# Nanobody mutations against a bacterial response regulatory domain

The target is a bacterial protein containing a response regulatory domain, and its sequence here may cover only that domain. The site spans a helix bearing positive charges, a neighboring strand and a second helix.

Target: MNIWIVEDDAGYRRNLRMSLELEDGIAVGRVFPSCVEFFEALGEETPPDVVLMDLGLPGMNGIEAIRKLSSETPELKVMVLTVFKEKRNVREAMNAGAAGYLLKESDGPEIIKALQEVFAGVSD

Starting nanobody: QVQLVESGGGLVQAGGSLRLSCTASGRTSDLIVMAWFRQAPGKERDRVSAISEDGSSTWYHDSVKGRFTISRDNAKNTVYLQMNSLKPEDTAVYYCAAIDISSGIYVVNYDYWGQGTQVTVSS

Modelled complex:
């Protein structure tokens, strides 16, 4: 499973990458501080299997980014990883086409399990 | 709890049409995205189409674009899949699925699934 990360906090991004790289079968191919750089790379490179996307990014609205991906790159699965705990944000992200929604307070094992479920498309 | 019940499947000749329905019952106020999946024998379950809560956004698998149309009637808690120009390759069990946000903010994939309805397209 190849993962890209879109997250502007360098410290969190580094710790997240380290946690994910402990899991056999997960590779973090690219990391981006913004949606702009992410979309530029997506237009030039083979897409990842899953993108971990924060909603609190500077510039482009994360919900608009998810909606754009759903229409233009429907095979790419978007997992939201964010500090926003309000049901409104979950509703908007999922309605835009996100495959999952997690909080940044989740530990590495929880994030890995969710990634495996999103990648497999497993219900239940 | 929520129950999803599909109907409208059957046998049809290639080039024909079917309309699938999926009705949600129970506590439905926090069901948001609804989708149709299909599974052919020996294949994995694939998403065919999805529709947002208010119907303003839709998604279609490339293999069905232009032939299938998803819609919903929230007053009836029902989602539809209009399937036109059917091909033998569309033969599968079709499942309705829904995303539920009532129990929290941790969401991975679809929470509720119907039992499925068989669609068979003969040549």
């Amino acid at each position: 499973m190849n993962i890209w990360i879109v997250e502007d906090d360098a410290g969190y991004r580094r710790n997240l990458r380290m946690s994910l790289e402990l899991e056999d079968g997960i590779a973090v191919g690219r990391v981006f501080p913004s949606c702009v750089e992410f979309f530029e790379a997506l237009g030039e490179e083979t897409p990842p299997d899953v993108v971990l996307m924060d909603l609190g990014l500077p510039g482009m609205n994360g919900i608009e980014a998810i909606r754009k991906l759903s229409s233009e790159t429907p095979e790419l699965k978007v997992m939201v990883l964010t500090v926003f705990k309000e049901k409104r944000n979950v509703r908007e992200a999922m309605n835009a086409g996100a495959a999952g929604y997690l909080l940044k307070e989740s530990d590495g094992p929880e994030i890995i399990k969710a990634l495996q479920e999103v990648f497999a498309g497993v219900s239940d | 709890q929520v129950q999803l019940v599909e109907s409208g499947g059957g046998l049809v000749q290639a080039g024909g049409s079917l309309r699938l329905s999926c009705t949600a019952s129970g506590r439905t106020s926090d069901l948001i995205v609804m989708a149709w999946f299909r599974q052919a024998p020996g294949k994995e379950r694939d998403r065919v189409s999805a529709i947002s809560e208010d119907g303003s956004s839709t998604w279609y698998h490339d293999s069905v674009k232009g032939r299938f149309t998803i819609s919903r009637d929230n007053a009836k808690n029902t989602v539809y899949l209009q399937m036109n120009s059917l091909k033998p390759e569309d033969t599968a069990v079709y499942y309705c699925a829904a995303i539920d946000i009532s129990s929290g903010i941790y969401v991975v994939n679809y929470d509720y699934w119907g039992q499925g309805t068989q669609v068979t397209v003969s040549s």

Numbering is sequential along each chain and follows no antibody scheme. Initially, binder D30 and E53 form salt bridges to the charged helix, while V107 in the CDR3 loop pairs its backbone with target Y101. All structures and binding changes here come from computation, and none is confirmed by measurement.

## I105V+N109G

Should we keep or cut I105V+N109G? Keep; predicted binding improves greatly, making this the running best.

Binder V105 touches target K85, V90 and L103, as isoleucine did. G109 replaces glancing contacts with a backbone hydrogen bond to target A99, perhaps because glycine lets the chains approach closely. The pose also shifts and binder D30 loses its salt bridges, so neither mutation earns sole credit.

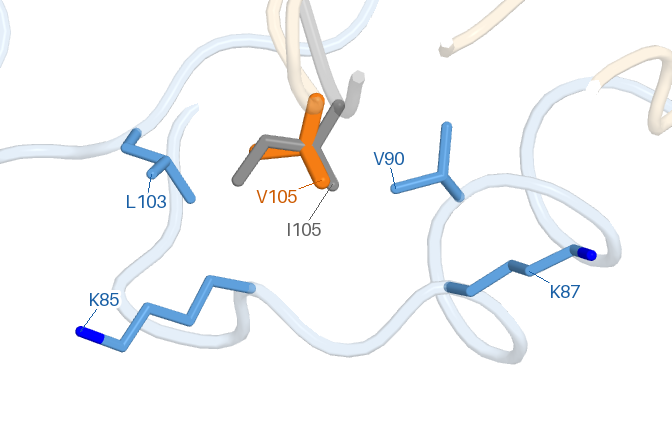
I105V beside target K85, V90 and L103, with the old side chain gray, the new one orange and target residues blue. These views use one predicted model apiece and draw its polar contacts as dashes; the text counts only contacts that most of the models share.

## I51W+Y106N+V108L

Does the I51W+Y106N+V108L design bind less well than the running best? No, it is predicted to bind better, and all three mutations carry forward.

Binder N106 retains contact with target L102 and adds hydrogen bonds to S106, E110 and the L103 backbone, suggesting that a compact amide suits this polar edge. Binder L108 reaches target E117 as well as A114. W51, like isoleucine, only grazes target N95.

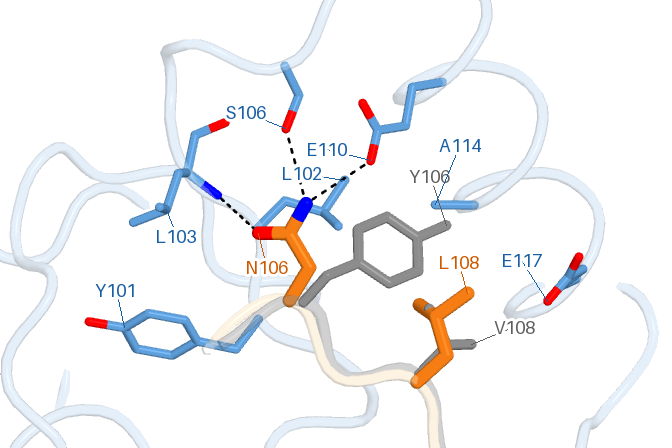
V108L and Y106N with target L102, L103, S106, E110, A114 and E117.

## I32S+E53R

Does I32S+E53R impair binding? Yes, predicted binding is severely impaired, and the pair is dropped.

Binder I32 rests against target K87, V90 and R91, whereas serine reaches only R91. E53R removes salt bridges to target K87 and R91 and puts a positive charge near them. Either loss could matter.

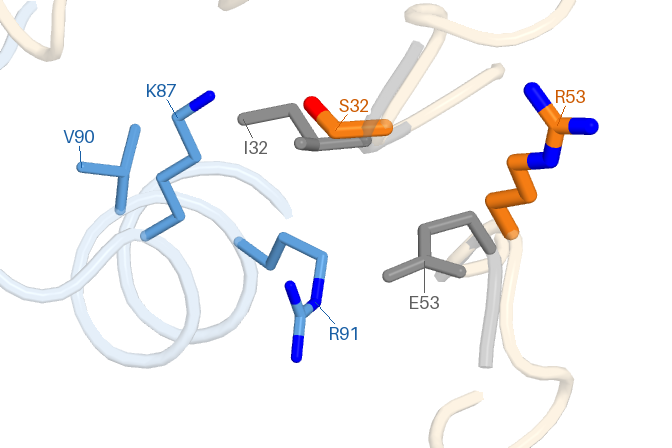
I32S and E53R with target K87, V90 and R91.

## S29W+V107T+L108F

Can you tell whether S29W+V107T+L108F damages the interface? It does; modelled binding suffers badly, so the running best stands.

Binder T107 preserves the backbone pairing with target Y101 but loses V90. F108 trades target E117 for L102, and W29 merely brushes target K87. A hydroxyl in a nonpolar spot or an oversized ring may be responsible.

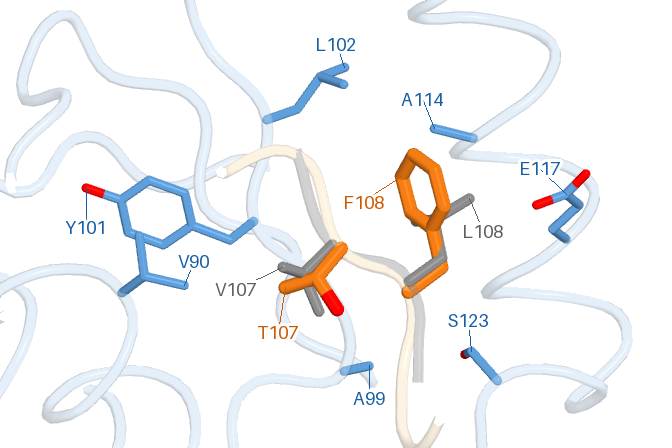
L108F and V107T with target V90, Y101, L102, A114 and E117.

## I32F+S52G

Does I32F+S52G cost us anything? Yes, much predicted binding is lost, and neither mutation is kept.

Binder F32 meets the same target residues as isoleucine, but G52 gives up serine's hydrogen bond to target N95 and its contact with R91. Binder E53 also loses its salt bridge to target K87, suggesting a loosened CDR2 loop.

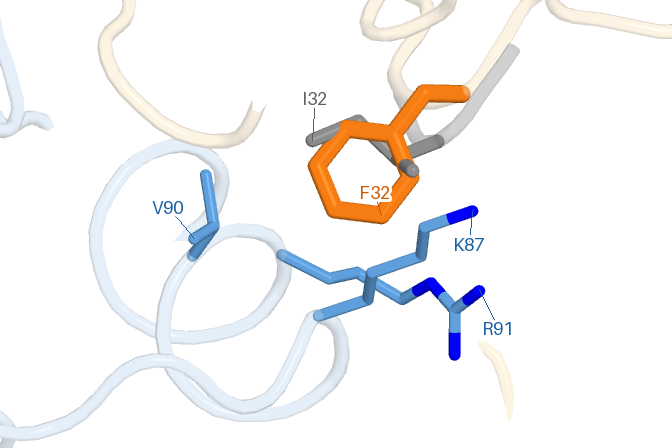
I32F against target K87, V90 and R91.

## S57Y+Y110K

Is the S57Y+Y110K design a weaker or stronger partner? Far weaker, by prediction, so it is set aside.

In the running best, binder S57 only skims target N95, and Y110 only skims target M94. The mutant cannot be placed reliably on the target, and those light contacts do not explain why.

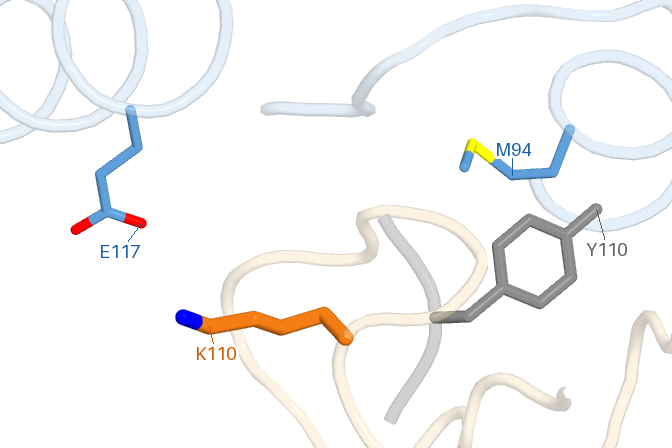
Y110K, laid onto the earlier design's pose, near target M94 and E117.

## L31I+L108I

What is the call on L31I+L108I: keep, cut or indifferent? Keep; computed binding improves, giving a new running best.

Binder I108 holds target A114 and exchanges charged E117 for nonpolar V118, plausibly a better match for its hydrocarbon side chain. Binder W59 gains contacts with target N95 and A96, and D62 with target S71. Binder position 31 makes no lasting contact either way, though an indirect effect remains possible.

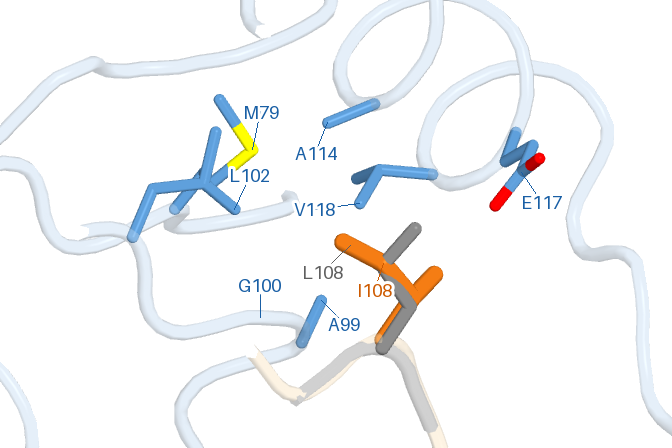
L108I among target L102, A114, E117 and V118.

## I108Q+G109R

Does I108Q+G109R bind less well than the running best? Yes, much less well in the model, and it is discarded.

Binder Q108 loses target V118, and R109 loses the backbone hydrogen bond to target A99. New contacts, including a salt bridge from binder R45 to target D124, apparently cannot compensate.

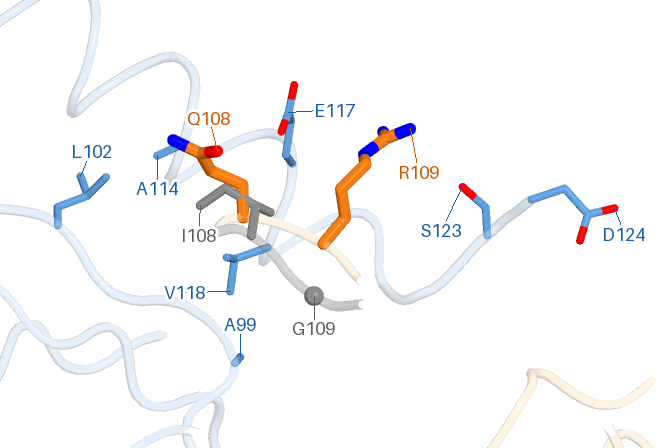
I108Q and G109R with target A99, A114, E117, V118 and D124.

## V33T+D54N

Does V33T+D54N impair binding to the target? Yes, predicted binding falls sharply, so the running best is unchanged.

Binder T33 swaps valine's packing against target R91 and N95 for a hydrogen bond to N95, while binder S52 loses its own bond there. Neutral N54 forfeits the salt bridge to target R91, suggesting that the charge is useful.

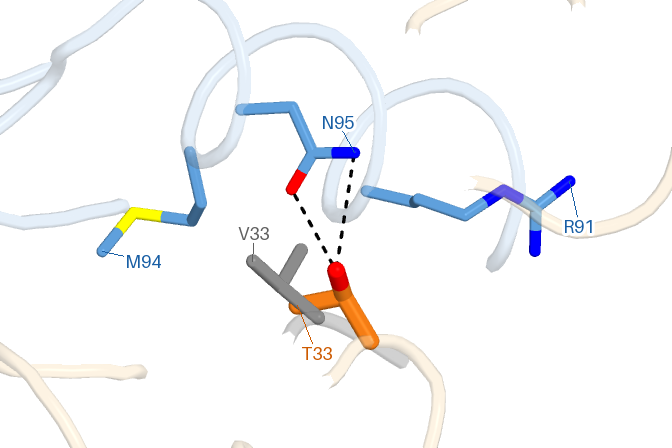
V33T beside target R91, M94 and N95.

## D54W+V105Y

Would D54W+V105Y damage the interface? Yes, binding is expected to suffer heavily, and both mutations are left behind.

Binder W54 still lies against target R91 but cannot form a salt bridge. Y105 adds target E86 and K87 to valine's contacts, while binder S52 loses its hydrogen bond to target N95. Extra bulk seems a poor substitute for these polar interactions.

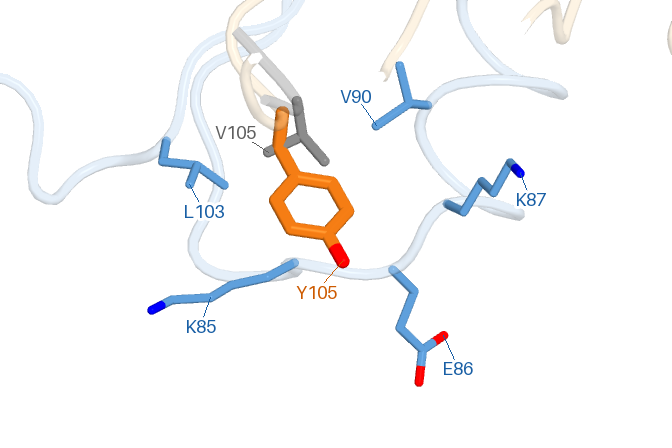
V105Y with target K85, E86, K87, V90 and L103.

## V107I+Y110L

Does V107I+Y110L cost us any binding? Yes, the predicted cost is large, and the design is rejected.

No dependable bound arrangement emerges. Binder V107 normally sits against target M94 while pairing with Y101, so an extra carbon might crowd it. Alternatively, binder Y110 might support the loop's shape despite its faint target contact.

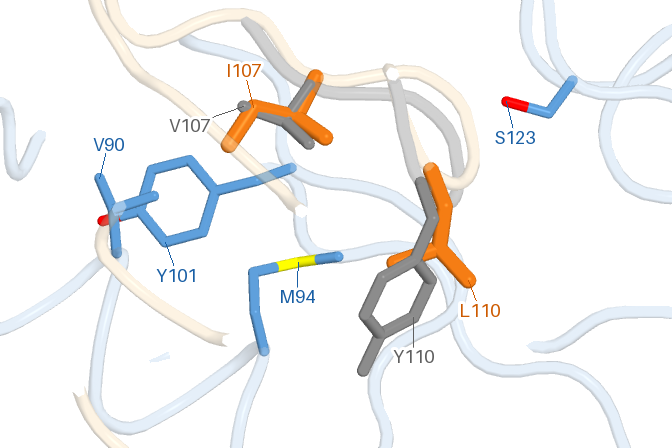
V107I and Y110L with target V90, M94 and Y101.

## D54S+S56R+I101N

Does D54S+S56R+I101N make a weaker or stronger partner? A much weaker one, the model suggests, so nothing carries forward.

Binder S54 touches target R91 without the salt bridge, and R56 adds positive charge nearby but finds no steady partner. N101 only grazes target K87, where isoleucine packed. Poorer charge matching and looser packing may both contribute.

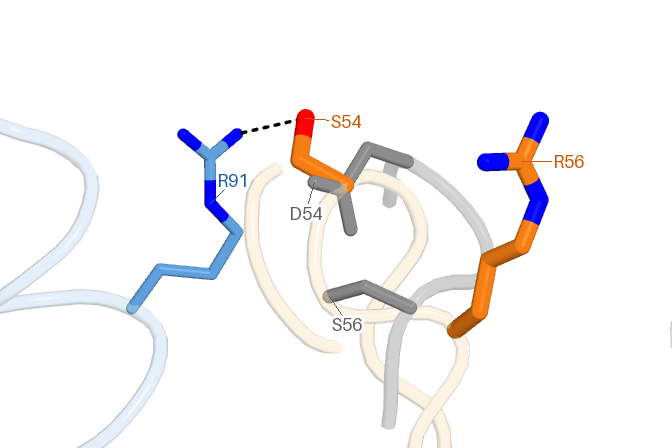
D54S and S56R near target R91.

## S57H+I108D

Do we keep or cut S57H+I108D? Cut; predicted binding worsens greatly.

The complex is too uncertain to assign new contacts. Aspartate would replace binder I108's nonpolar packing against target A114 and V118 with a negative charge near E117, a plausible penalty. Binder S57 hardly meets the target, but its replacement may also matter.

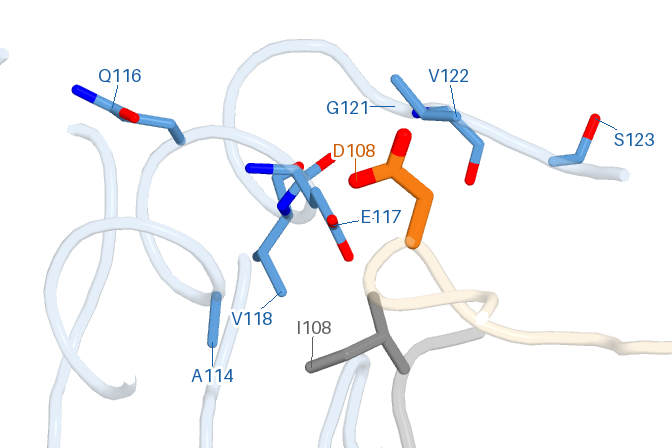
I108D, laid onto the earlier design's pose, with target A114, E117 and V118.

## I32P+A50G

Does the I32P+A50G design bind less well than the running best? Yes, far less well by prediction, and it is dropped.

Binder P32 keeps target R91 but loses K87 and V90. G50, like alanine, scarcely reaches target N95, and binder R47 and S52 lose hydrogen bonds to target M94 and N95, respectively. Rigid proline and flexible glycine may each disturb the backbone.

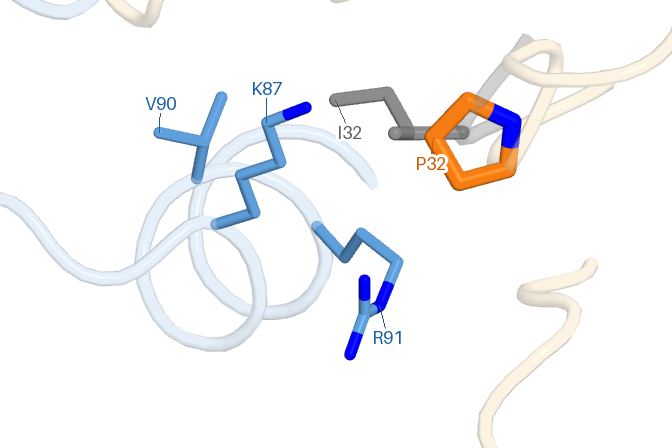
I32P beside target K87, V90 and R91.

## I99P+N106G+Y110S

Does I99P+N106G+Y110S impair binding? Yes, computed binding is strongly impaired, and the running best remains.

The model finds no trustworthy placement. The mutations remove binder I99, which contacts target M94, the N106 side chain, which bonds to target L103 and S106, and the Y110 ring. Together they may also reshape CDR3.

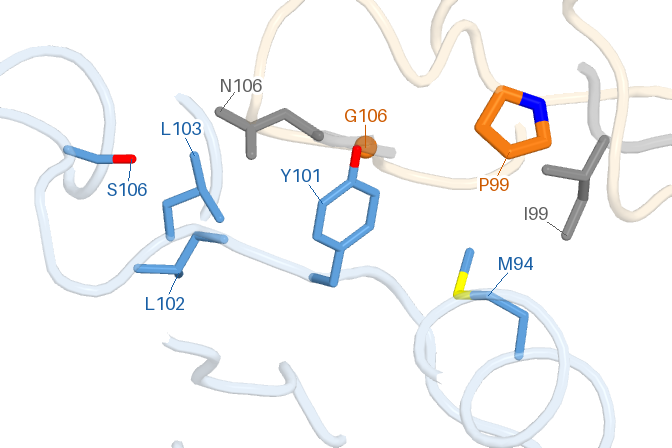
N106G and I99P, laid onto the earlier design's pose, with target M94, L102, L103 and S106.

## The overall best design

Which design comes out ahead? It carries L31I+I51W+I105V+Y106N+V108I+N109G relative to the start, with a confidently modelled interface and far better predicted binding.

Final nanobody: QVQLVESGGGLVQAGGSLRLSCTASGRTSDIIVMAWFRQAPGKERDRVSAWSEDGSSTWYHDSVKGRFTISRDNAKNTVYLQMNSLKPEDTAVYYCAAIDISSGVNVIGYDYWGQGTQVTVSS

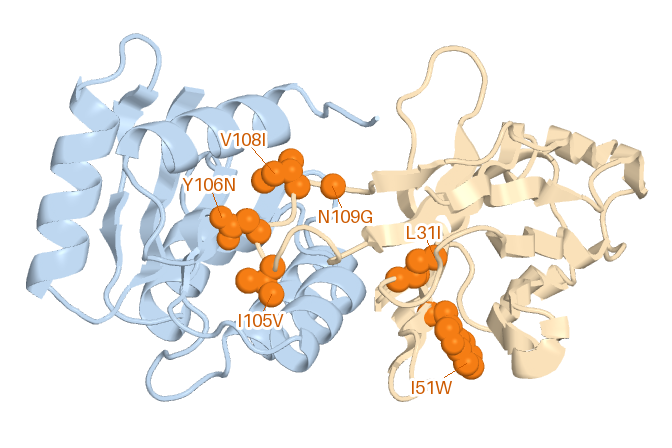
The final complex, with the target pale blue, the binder pale orange and side chains that differ from the start as orange spheres.

## What does this target want from a binder?

Because mutations come in groups, each positional preference is an inference. Along the target's strand, the predictions favor backbone pairing: binder V107 with target Y101, and binder G109 with target A99. Around these, they favor compact nonpolar side chains at binder 105 and 108, and an amide at 106 that can bond to target L103 and S106.

On the charged helix, they favor acidic binder residues at 53 and 54 facing target K87 and R91, aliphatic packing from binder 32, 33, 99 and 101, and a small hydroxyl at 52 for target N95.

The predictions disfavor designs that remove those acids, replace binder I32 or G109, or put polar or aromatic side chains at 108. They also favor retaining binder Y110: although it makes little contact, every design replacing it lacks a reliable bound pose.